# Shaping a nanobody against translation initiation factor IF-1

The target is IF-1, a small bacterial protein that helps the ribosome begin translation. The binder is a 121-residue nanobody, numbered sequentially along its chain rather than by an antibody scheme.

Target sequence: MKNNVTTIEGEVIENLPNTLFKIHLDESEKIIIGYLSGKMRKHYIKILPGDRVKVEMTPYDLDRGRIVYRKSS

Starting binder sequence: QVQLVETGGGSVQAGDSLTLSCAASERLDDFELLGWYRQVPGKEREPVAALTVVIDVGNYADSVEGRFTISRDNAKNTMYLRMSSLKPEDTAVYYCAAVEDGIYVDEFKYWGQGTQVTVSS

Structure prediction before any mutation:
């Protein structure tokens, strides 16, 4: 289950129900569905459209990613 | 303190089905990853199944893919392992596990005491 993990930056473009997010990945035409890491949920991190985020992706799920960092700006 | 309690183990014949339950002392939505490990005496624990809670996605060891299903019932604070087409090789002590922050099975923090499953040919 533990495999190659890539961290990719992106921009949140839309908030979705159930604390999910549409994210446009940098240097890509790809839009994925992001979810907060357990740590970020526990700390009540708010995500807004326009926020810059770091997303963990695996080669086995190219459509969903785990948000691990929000850059304030 | 988080507590996990397995039930549902027992002795069955090859080809039978059996469902294990794991009751948690906390809401299941408080965890990021839920899962099951098993251990044959004299061998290392091995991962069987894991569920990434927020997106409700299960992942399985190759040896059980297509036969086992991890699921949960939030109202009962209980996760399940439905095991079908059981083989003698599935004989082991089964442990449920959970973690608040992580998506890899080597990050599990909380463990149950285990329940024995025995499959006779």
């Amino acid at each position: 289950m533990k495999n190659n993990v890539t961290t990719i930056e992106g921009e949140v473009i839309e908030n979705l129900p159930n604390t999910l997010f549409k994210i446009h990945l940098d240097e890509s035409e790809k839009i994925i569905i992001g979810y907060l890491s357990g740590k970020m949920r526990k700390h009540y991190i708010k995500i807004l459209p326009g926020d810059r985020v770091k997303v963990e992706m695996t080669p086995y799920d190219l459509d969903r990613g785990r948000i691990v960092y929000r850059k304030s700006s | 303190q988080v507590q996990l309690v397995e039930t549902g183990g027992g002795s069955v014949q090859a080809g039978d089905s059996l469902t294990l339950s794991c009751a948690a002392s906390e809401r299941l939505d408080d965890f990021e990853l839920l899962g099951w490990y098993r251990q044959v005496p004299g061998k290392e624990r091995e991962p069987v199944a894991a569920l990434t809670v927020v997106i409700d996605v299960g992942n399985y060891a190759d040896s059980v893919e297509g036969r086992f299903t991890i699921s949960r019932d939030n109202a009962k604070n209980t996760m399940y392992l439905r095991m079908s087409s059981l083989k003698p090789e599935d004989t082991a002590v089964y442990y449920c596990a959970a973690v608040e922050d992580g998506i890899y099975v080597d990050e599990f923090k909380y463990w149950g005491q285990g329940t024995q499953v025995t499959v006779s040919s």

The site on the target includes a helical patch bearing Gly38, Lys39 and Arg41, strands bearing Tyr35, Arg64 and Arg66, and the N-terminus. All three of the nanobody's binding loops, CDR1 to CDR3, reach it. Every structure and outcome here is computed, and none is measured. Each mutant is made from the current lead, the best design so far, and compared with it.

## Around the target's Gly38, Arg64 and Arg66

We begin in CDR1 with Phe31 to Leu and Glu32 to Asp. Phe31 only grazes the target's Arg41, while Glu32 packs against Ser37 and Gly38, hydrogen-bonds to the Gly38 backbone and forms a salt bridge with Arg66. Predicted binding is far weaker than for the current lead. No reliable pose emerges. Asp keeps the charge but is one carbon shorter, so reach may matter, although this pair cannot assign blame.

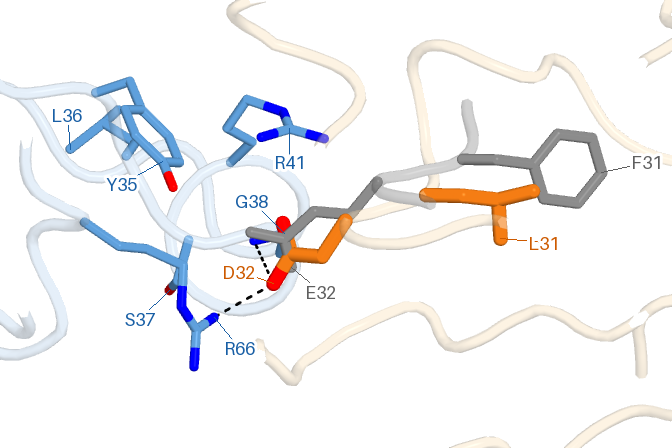
Phe31 to Leu and Glu32 to Asp near the target's Gly38, Arg41 and Arg66, with old side chains gray, new ones orange and target residues blue. Here and below, any dashes link polar atoms that lie close in one sampled model; the text follows the consensus of the predictions, so the two can differ.

Next comes Asp101 to Pro, in CDR3. Asp101 packs against the target's Gly38 and Lys39, hydrogen-bonds to the backbone of both and pairs with Arg66. The computed verdict is a badly impaired binder. The mutant has no dependable placement, plausibly because proline offers neither the charge nor the side-chain hydrogen bonds, and also constrains the loop.

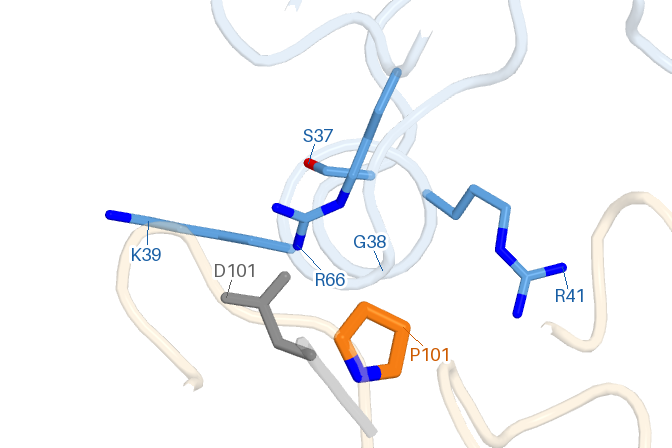
Asp101 to Pro, laid onto the earlier pose, near the target's Gly38, Lys39 and Arg66.

Ala50 to Tyr, at a CDR2 position with no steady target contact, is paired with Asp101 to Thr. Set against the current lead, this mutant is predicted to bind much more weakly. Its pose is uncertain. Threonine can hydrogen-bond but cannot make the salt bridge to Arg66, which could explain the result, as could crowding by the tyrosine.

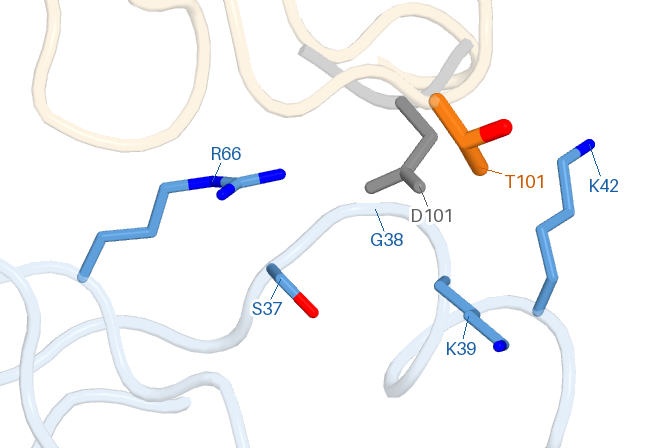
Asp101 to Thr near the target's Gly38, Lys39 and Arg66.

Another mutant combines Ile55 to Thr with Gly102 to Ala. Ile55, in CDR2, rests on the target's Tyr35 and Arg64, and Gly102, in CDR3, just brushes Arg66. With these mutations, the target is expected to find the nanobody a far looser partner. No convincing complex forms in the model. Threonine offers less nonpolar surface, and alanine restricts the backbone beside Asp101, so either could be responsible.

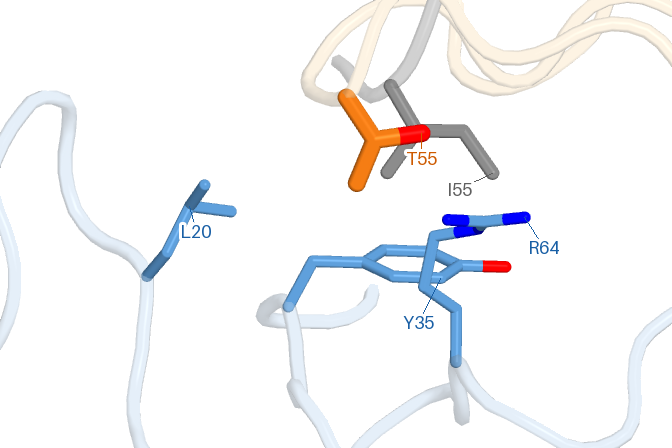
Ile55 to Thr near the target's Leu20, Tyr35 and Arg64.

Asn59 to Trp changes a CDR2 residue with no steady partner, while Asp101 to Trp replaces the acid at the target's helix. The mutant loses a great deal of predicted affinity. Its position on the target is unresolved. A bulky neutral ring seems a poor substitute for a small carboxylate, but the effect of Trp59 cannot be separated out.

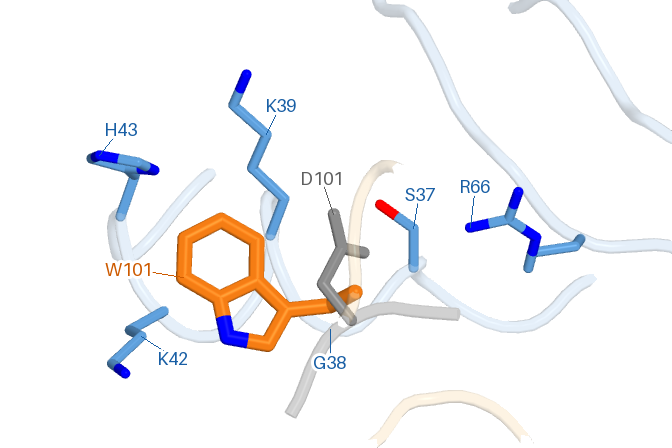
Asp101 to Trp near the target's Gly38, Lys39, His43 and Arg66.

Asp101 to Gln, on its own, offers an amide to the same Gly38, Lys39 and Arg66. The model makes this a much looser binder, again without a trustworthy pose. Glutamine is polar but longer and uncharged. Taken together, the substitutions at 101 suggest a need for a short acid that can meet both the helix backbone and the arginine.

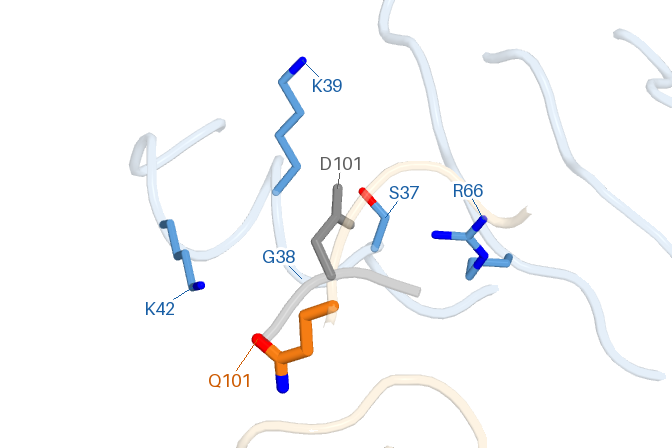
Asp101 to Gln near the target's Gly38, Lys39 and Arg66.

Further along CDR3 come Ile103 to Asp and Val105 to Gly. Ile103 lies against the target's Arg66, and Val105 makes slight contact with Met1. Computed binding strength falls far below that of the current lead. No pose can be trusted. An acid near arginine looks attractive, but Arg66 already has two acidic partners and may be better served by nonpolar packing. Glycine could also slacken the loop.

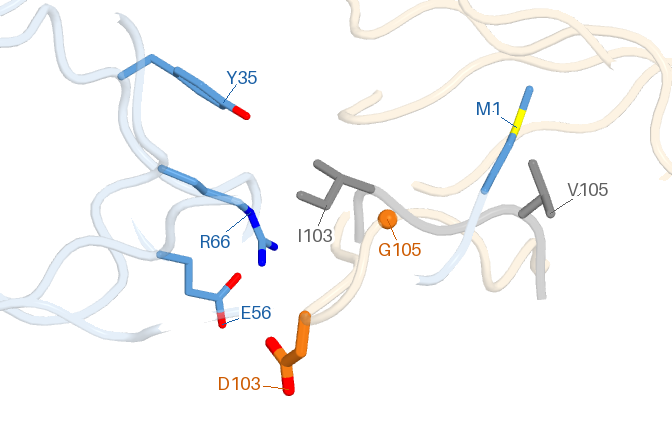
Ile103 to Asp and Val105 to Gly, laid onto the earlier pose, near the target's Met1, Tyr35 and Arg66.

Glu32 to Leu places a nonpolar side chain where the glutamate meets the target's Ser37, Gly38 and Arg66. The prediction is a severely impaired binder, with no settled placement. Leucine can pack, but its side chain makes neither hydrogen bonds nor salt bridges, so those polar contacts probably matter. The starting design remains the current lead.

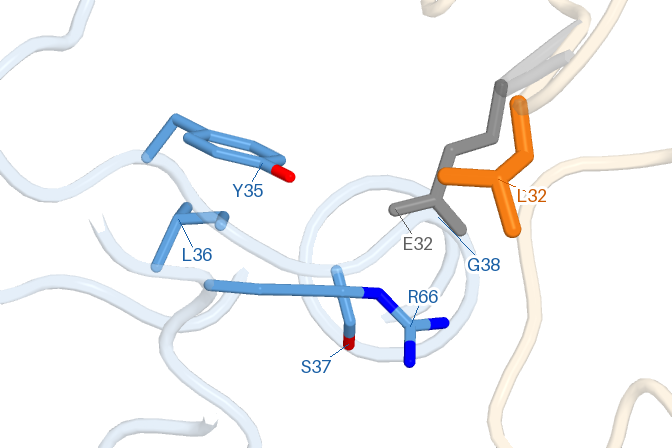
Glu32 to Leu, laid onto the earlier pose, near the target's Ser37, Gly38 and Arg66.

## The margins near the target's Tyr60 and Arg41

Asn59 to Val alters a CDR2 position that has no steady contact. Beside the current lead, the mutant is predicted to be a roughly equivalent binder. Valine now packs against the target's Tyr60, yet this peripheral contact apparently adds little. The mutation is not carried forward.

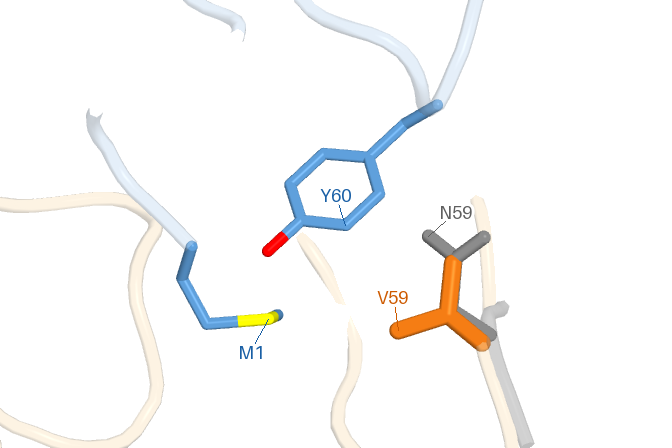
Asn59 to Val near the target's Met1 and Tyr60.

Phe31 to Leu now appears alone, replacing the ring of a residue that scarcely meets the target's Arg41. The target is expected to find this an essentially unchanged partner, and the lead keeps Phe31. Leu31 makes a backbone hydrogen bond to Arg41, which needs no particular side chain. This result points to Glu32 to Asp as the likely culprit in the first mutant: charge without reach seems insufficient.

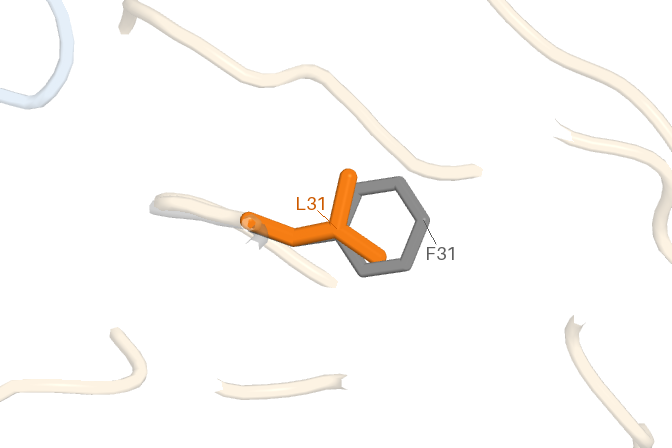
Phe31 to Leu, with no target residue close enough to be drawn.

## The target's N-terminus and Arg66

Tyr104 to Asn changes a CDR3 residue that packs against the target's Lys2 and Val5. The mutant gains substantially in predicted affinity and becomes the current lead. Asn104 gives up that packing and hydrogen-bonds to the backbone of the target's Asn3, while the binder's Ile103 also makes a backbone hydrogen bond to Asn3. A small polar side chain may let the loop and the target's N-terminus fit together more closely.

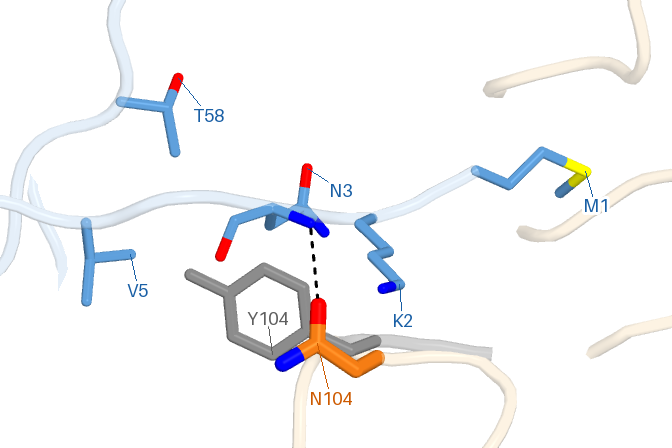
Tyr104 to Asn near the target's Lys2, Asn3 and Val5.

On this new lead, Glu32 to Tyr replaces the acid that packs against the target's Ser37, Gly38 and Arg66 and makes polar bonds to the last two. The model suggests a much looser binder. It yields no credible pose. Tyrosine has a hydroxyl, but its large neutral ring is unlikely to reproduce the glutamate's charge or geometry.

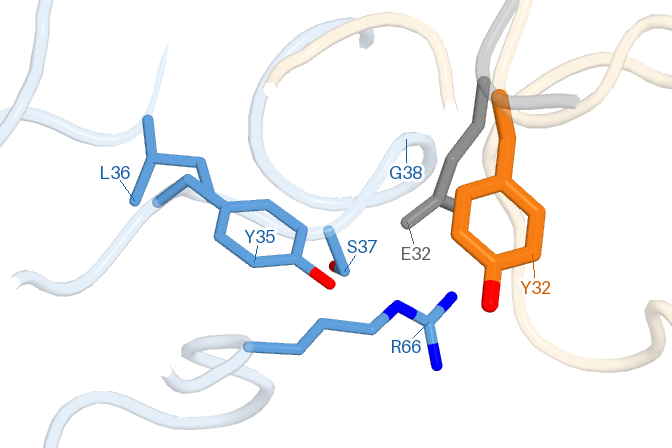
Glu32 to Tyr, laid onto the earlier pose, near the target's Ser37, Gly38 and Arg66.

Asp29 to Glu is combined with Ile103 to Val. Asp29, in CDR1, only skims the target's Arg41, while Ile103 packs against Arg66 and has its backbone bond to Asn3. Predicted binding strength is lower than for the current lead, so neither mutation is kept. Glu29 gains a backbone hydrogen bond to Arg41 and Val103 still touches Arg66, but residues 103 and 104 both lose their hydrogen bonds to Asn3. The smaller valine may shift CDR3, though its effect is not isolated.

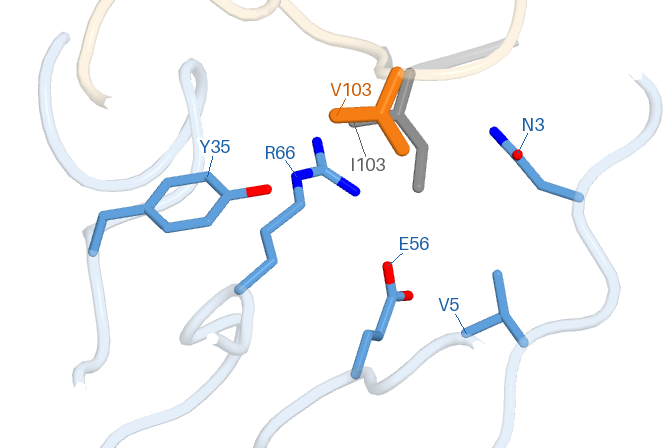
Ile103 to Val near the target's Asn3, Val5 and Arg66.

## Across the site, from the target's Tyr35 to its helix

In CDR2, Thr52 to Ile comes with Val57 to Thr. Thr52 packs against the target's Tyr35, and Val57 lightly touches Arg64. The computed verdict is an improved binder, and both mutations enter the current lead. Ile52 keeps the Tyr35 contact with a more nonpolar side chain, while Thr57 adds a hydrogen bond to Arg64. Both changes make chemical sense, but we cannot divide the credit.

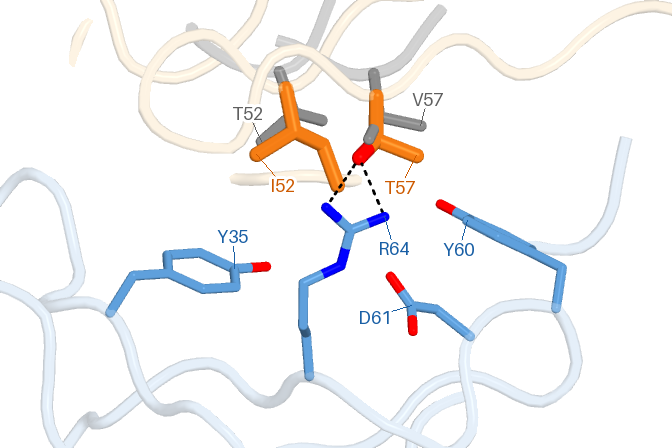
Thr52 to Ile and Val57 to Thr near the target's Tyr35, Tyr60 and Arg64.

Asp106 to Phe changes a CDR3 residue that paired with the target's Lys2 in the starting design but has no steady contact now. Compared with the current lead, the mutant is modelled as a far weaker binder and is dropped. It has no reliable pose, and direct contacts do not explain why. Asp106 might support the loop's shape or help complement this basic surface.

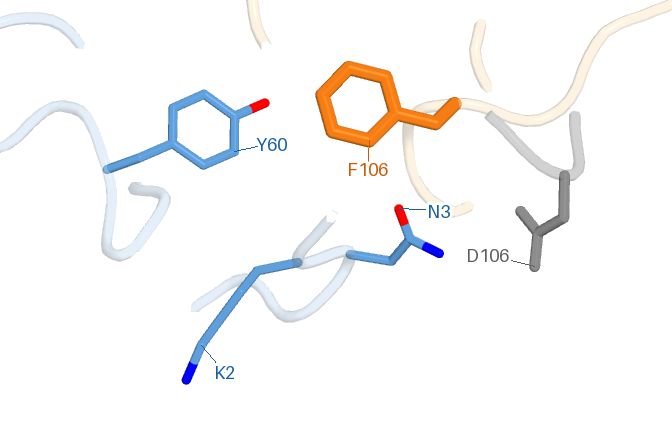
Asp106 to Phe, laid onto the earlier pose, near the target's Lys2, Asn3 and Tyr60.

Asn104 to Tyr restores the original ring where the lead's asparagine now packs against the target's Asn3. The target is predicted to find this a looser partner, so Asn104 stays. Tyr104 touches Val5 instead, and the binder's Val105 and framework residue Pro47 both lose contact with Met1. This supports the idea that a smaller residue lets the target's N-terminus settle against the nanobody.

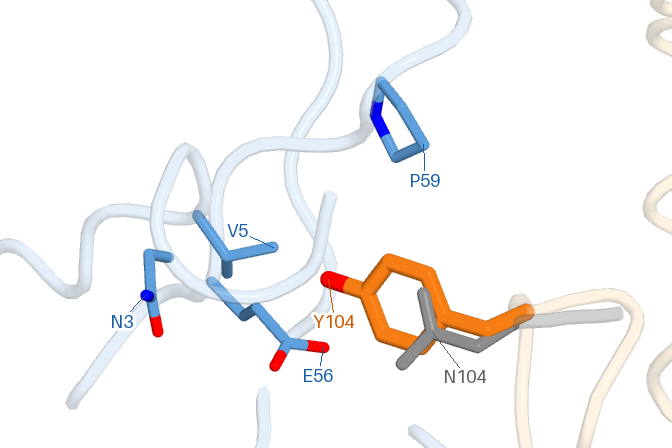
Asn104 to Tyr near the target's Asn3, Val5 and Pro59.

Glu32 to Arg is paired with Gly102 to Glu. Glu32 still engages the target's Ser37, Gly38 and Arg66, while Gly102 barely reaches Arg66. The mutant suffers a large loss of predicted affinity and is not kept. No dependable pose is found. Arginine at 32 would face a like charge, and glutamate at 102 may distort the loop, but their effects cannot be separated.

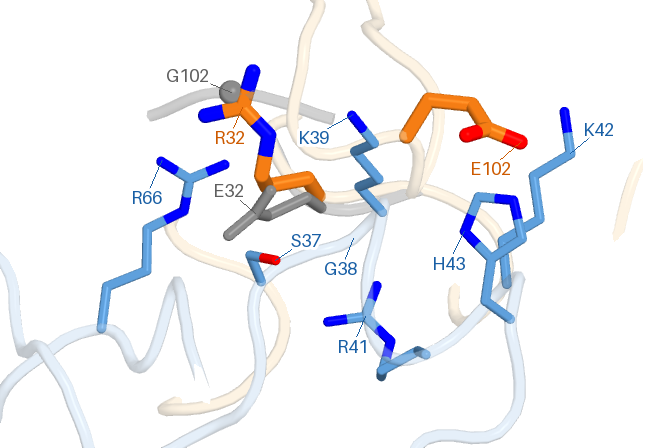
Glu32 to Arg and Gly102 to Glu, laid onto the earlier pose, near the target's Gly38, Lys39 and Arg66.

## What IF-1 wants from a binder

The best design carries Thr52 to Ile, Val57 to Thr and Tyr104 to Asn. It is predicted to bind far better than the starting design, although its modelled interface is only moderately certain.

Final binder sequence: QVQLVETGGGSVQAGDSLTLSCAASERLDDFELLGWYRQVPGKEREPVAALIVVIDTGNYADSVEGRFTISRDNAKNTMYLRMSSLKPEDTAVYYCAAVEDGINVDEFKYWGQGTQVTVSS

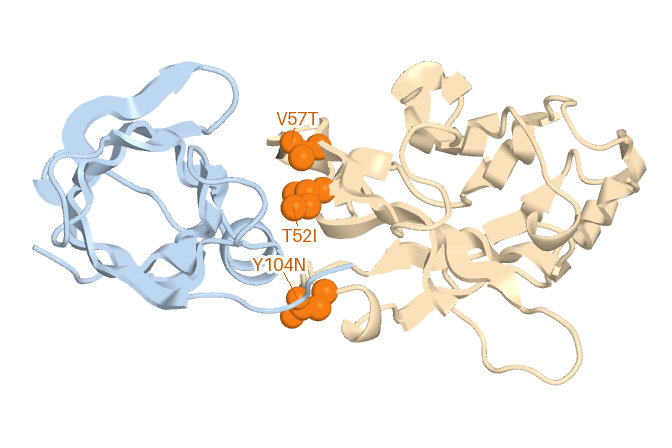
The whole final complex, with the target pale blue, the binder pale orange and the side chains that differ from the start as orange spheres.

The predictions favor two acids on the binder, Glu32 and Asp101, each linking the backbone of the target's helix to Arg66. They favor nonpolar packing from Ile52, Val54 and Ile55 on the target's Tyr35 and from Ile103 on Arg66, with the hydroxyl-bearing Thr57 beside Arg64, although the support for these is less direct. At the target's N-terminus they prefer the small, polar Asn104 to tyrosine, with Pro47 and Val105 against Met1.

The binder's positions 31 and 59 accept leucine and valine, respectively, with no predicted gain. The predictions argue against shortening Glu32, removing the charge at 32 or 101, or putting an aromatic ring at 104 or 106. More tentatively, since these changes were only tried in pairs, they also argue against shrinking Ile55 or Ile103 and against replacing Gly102.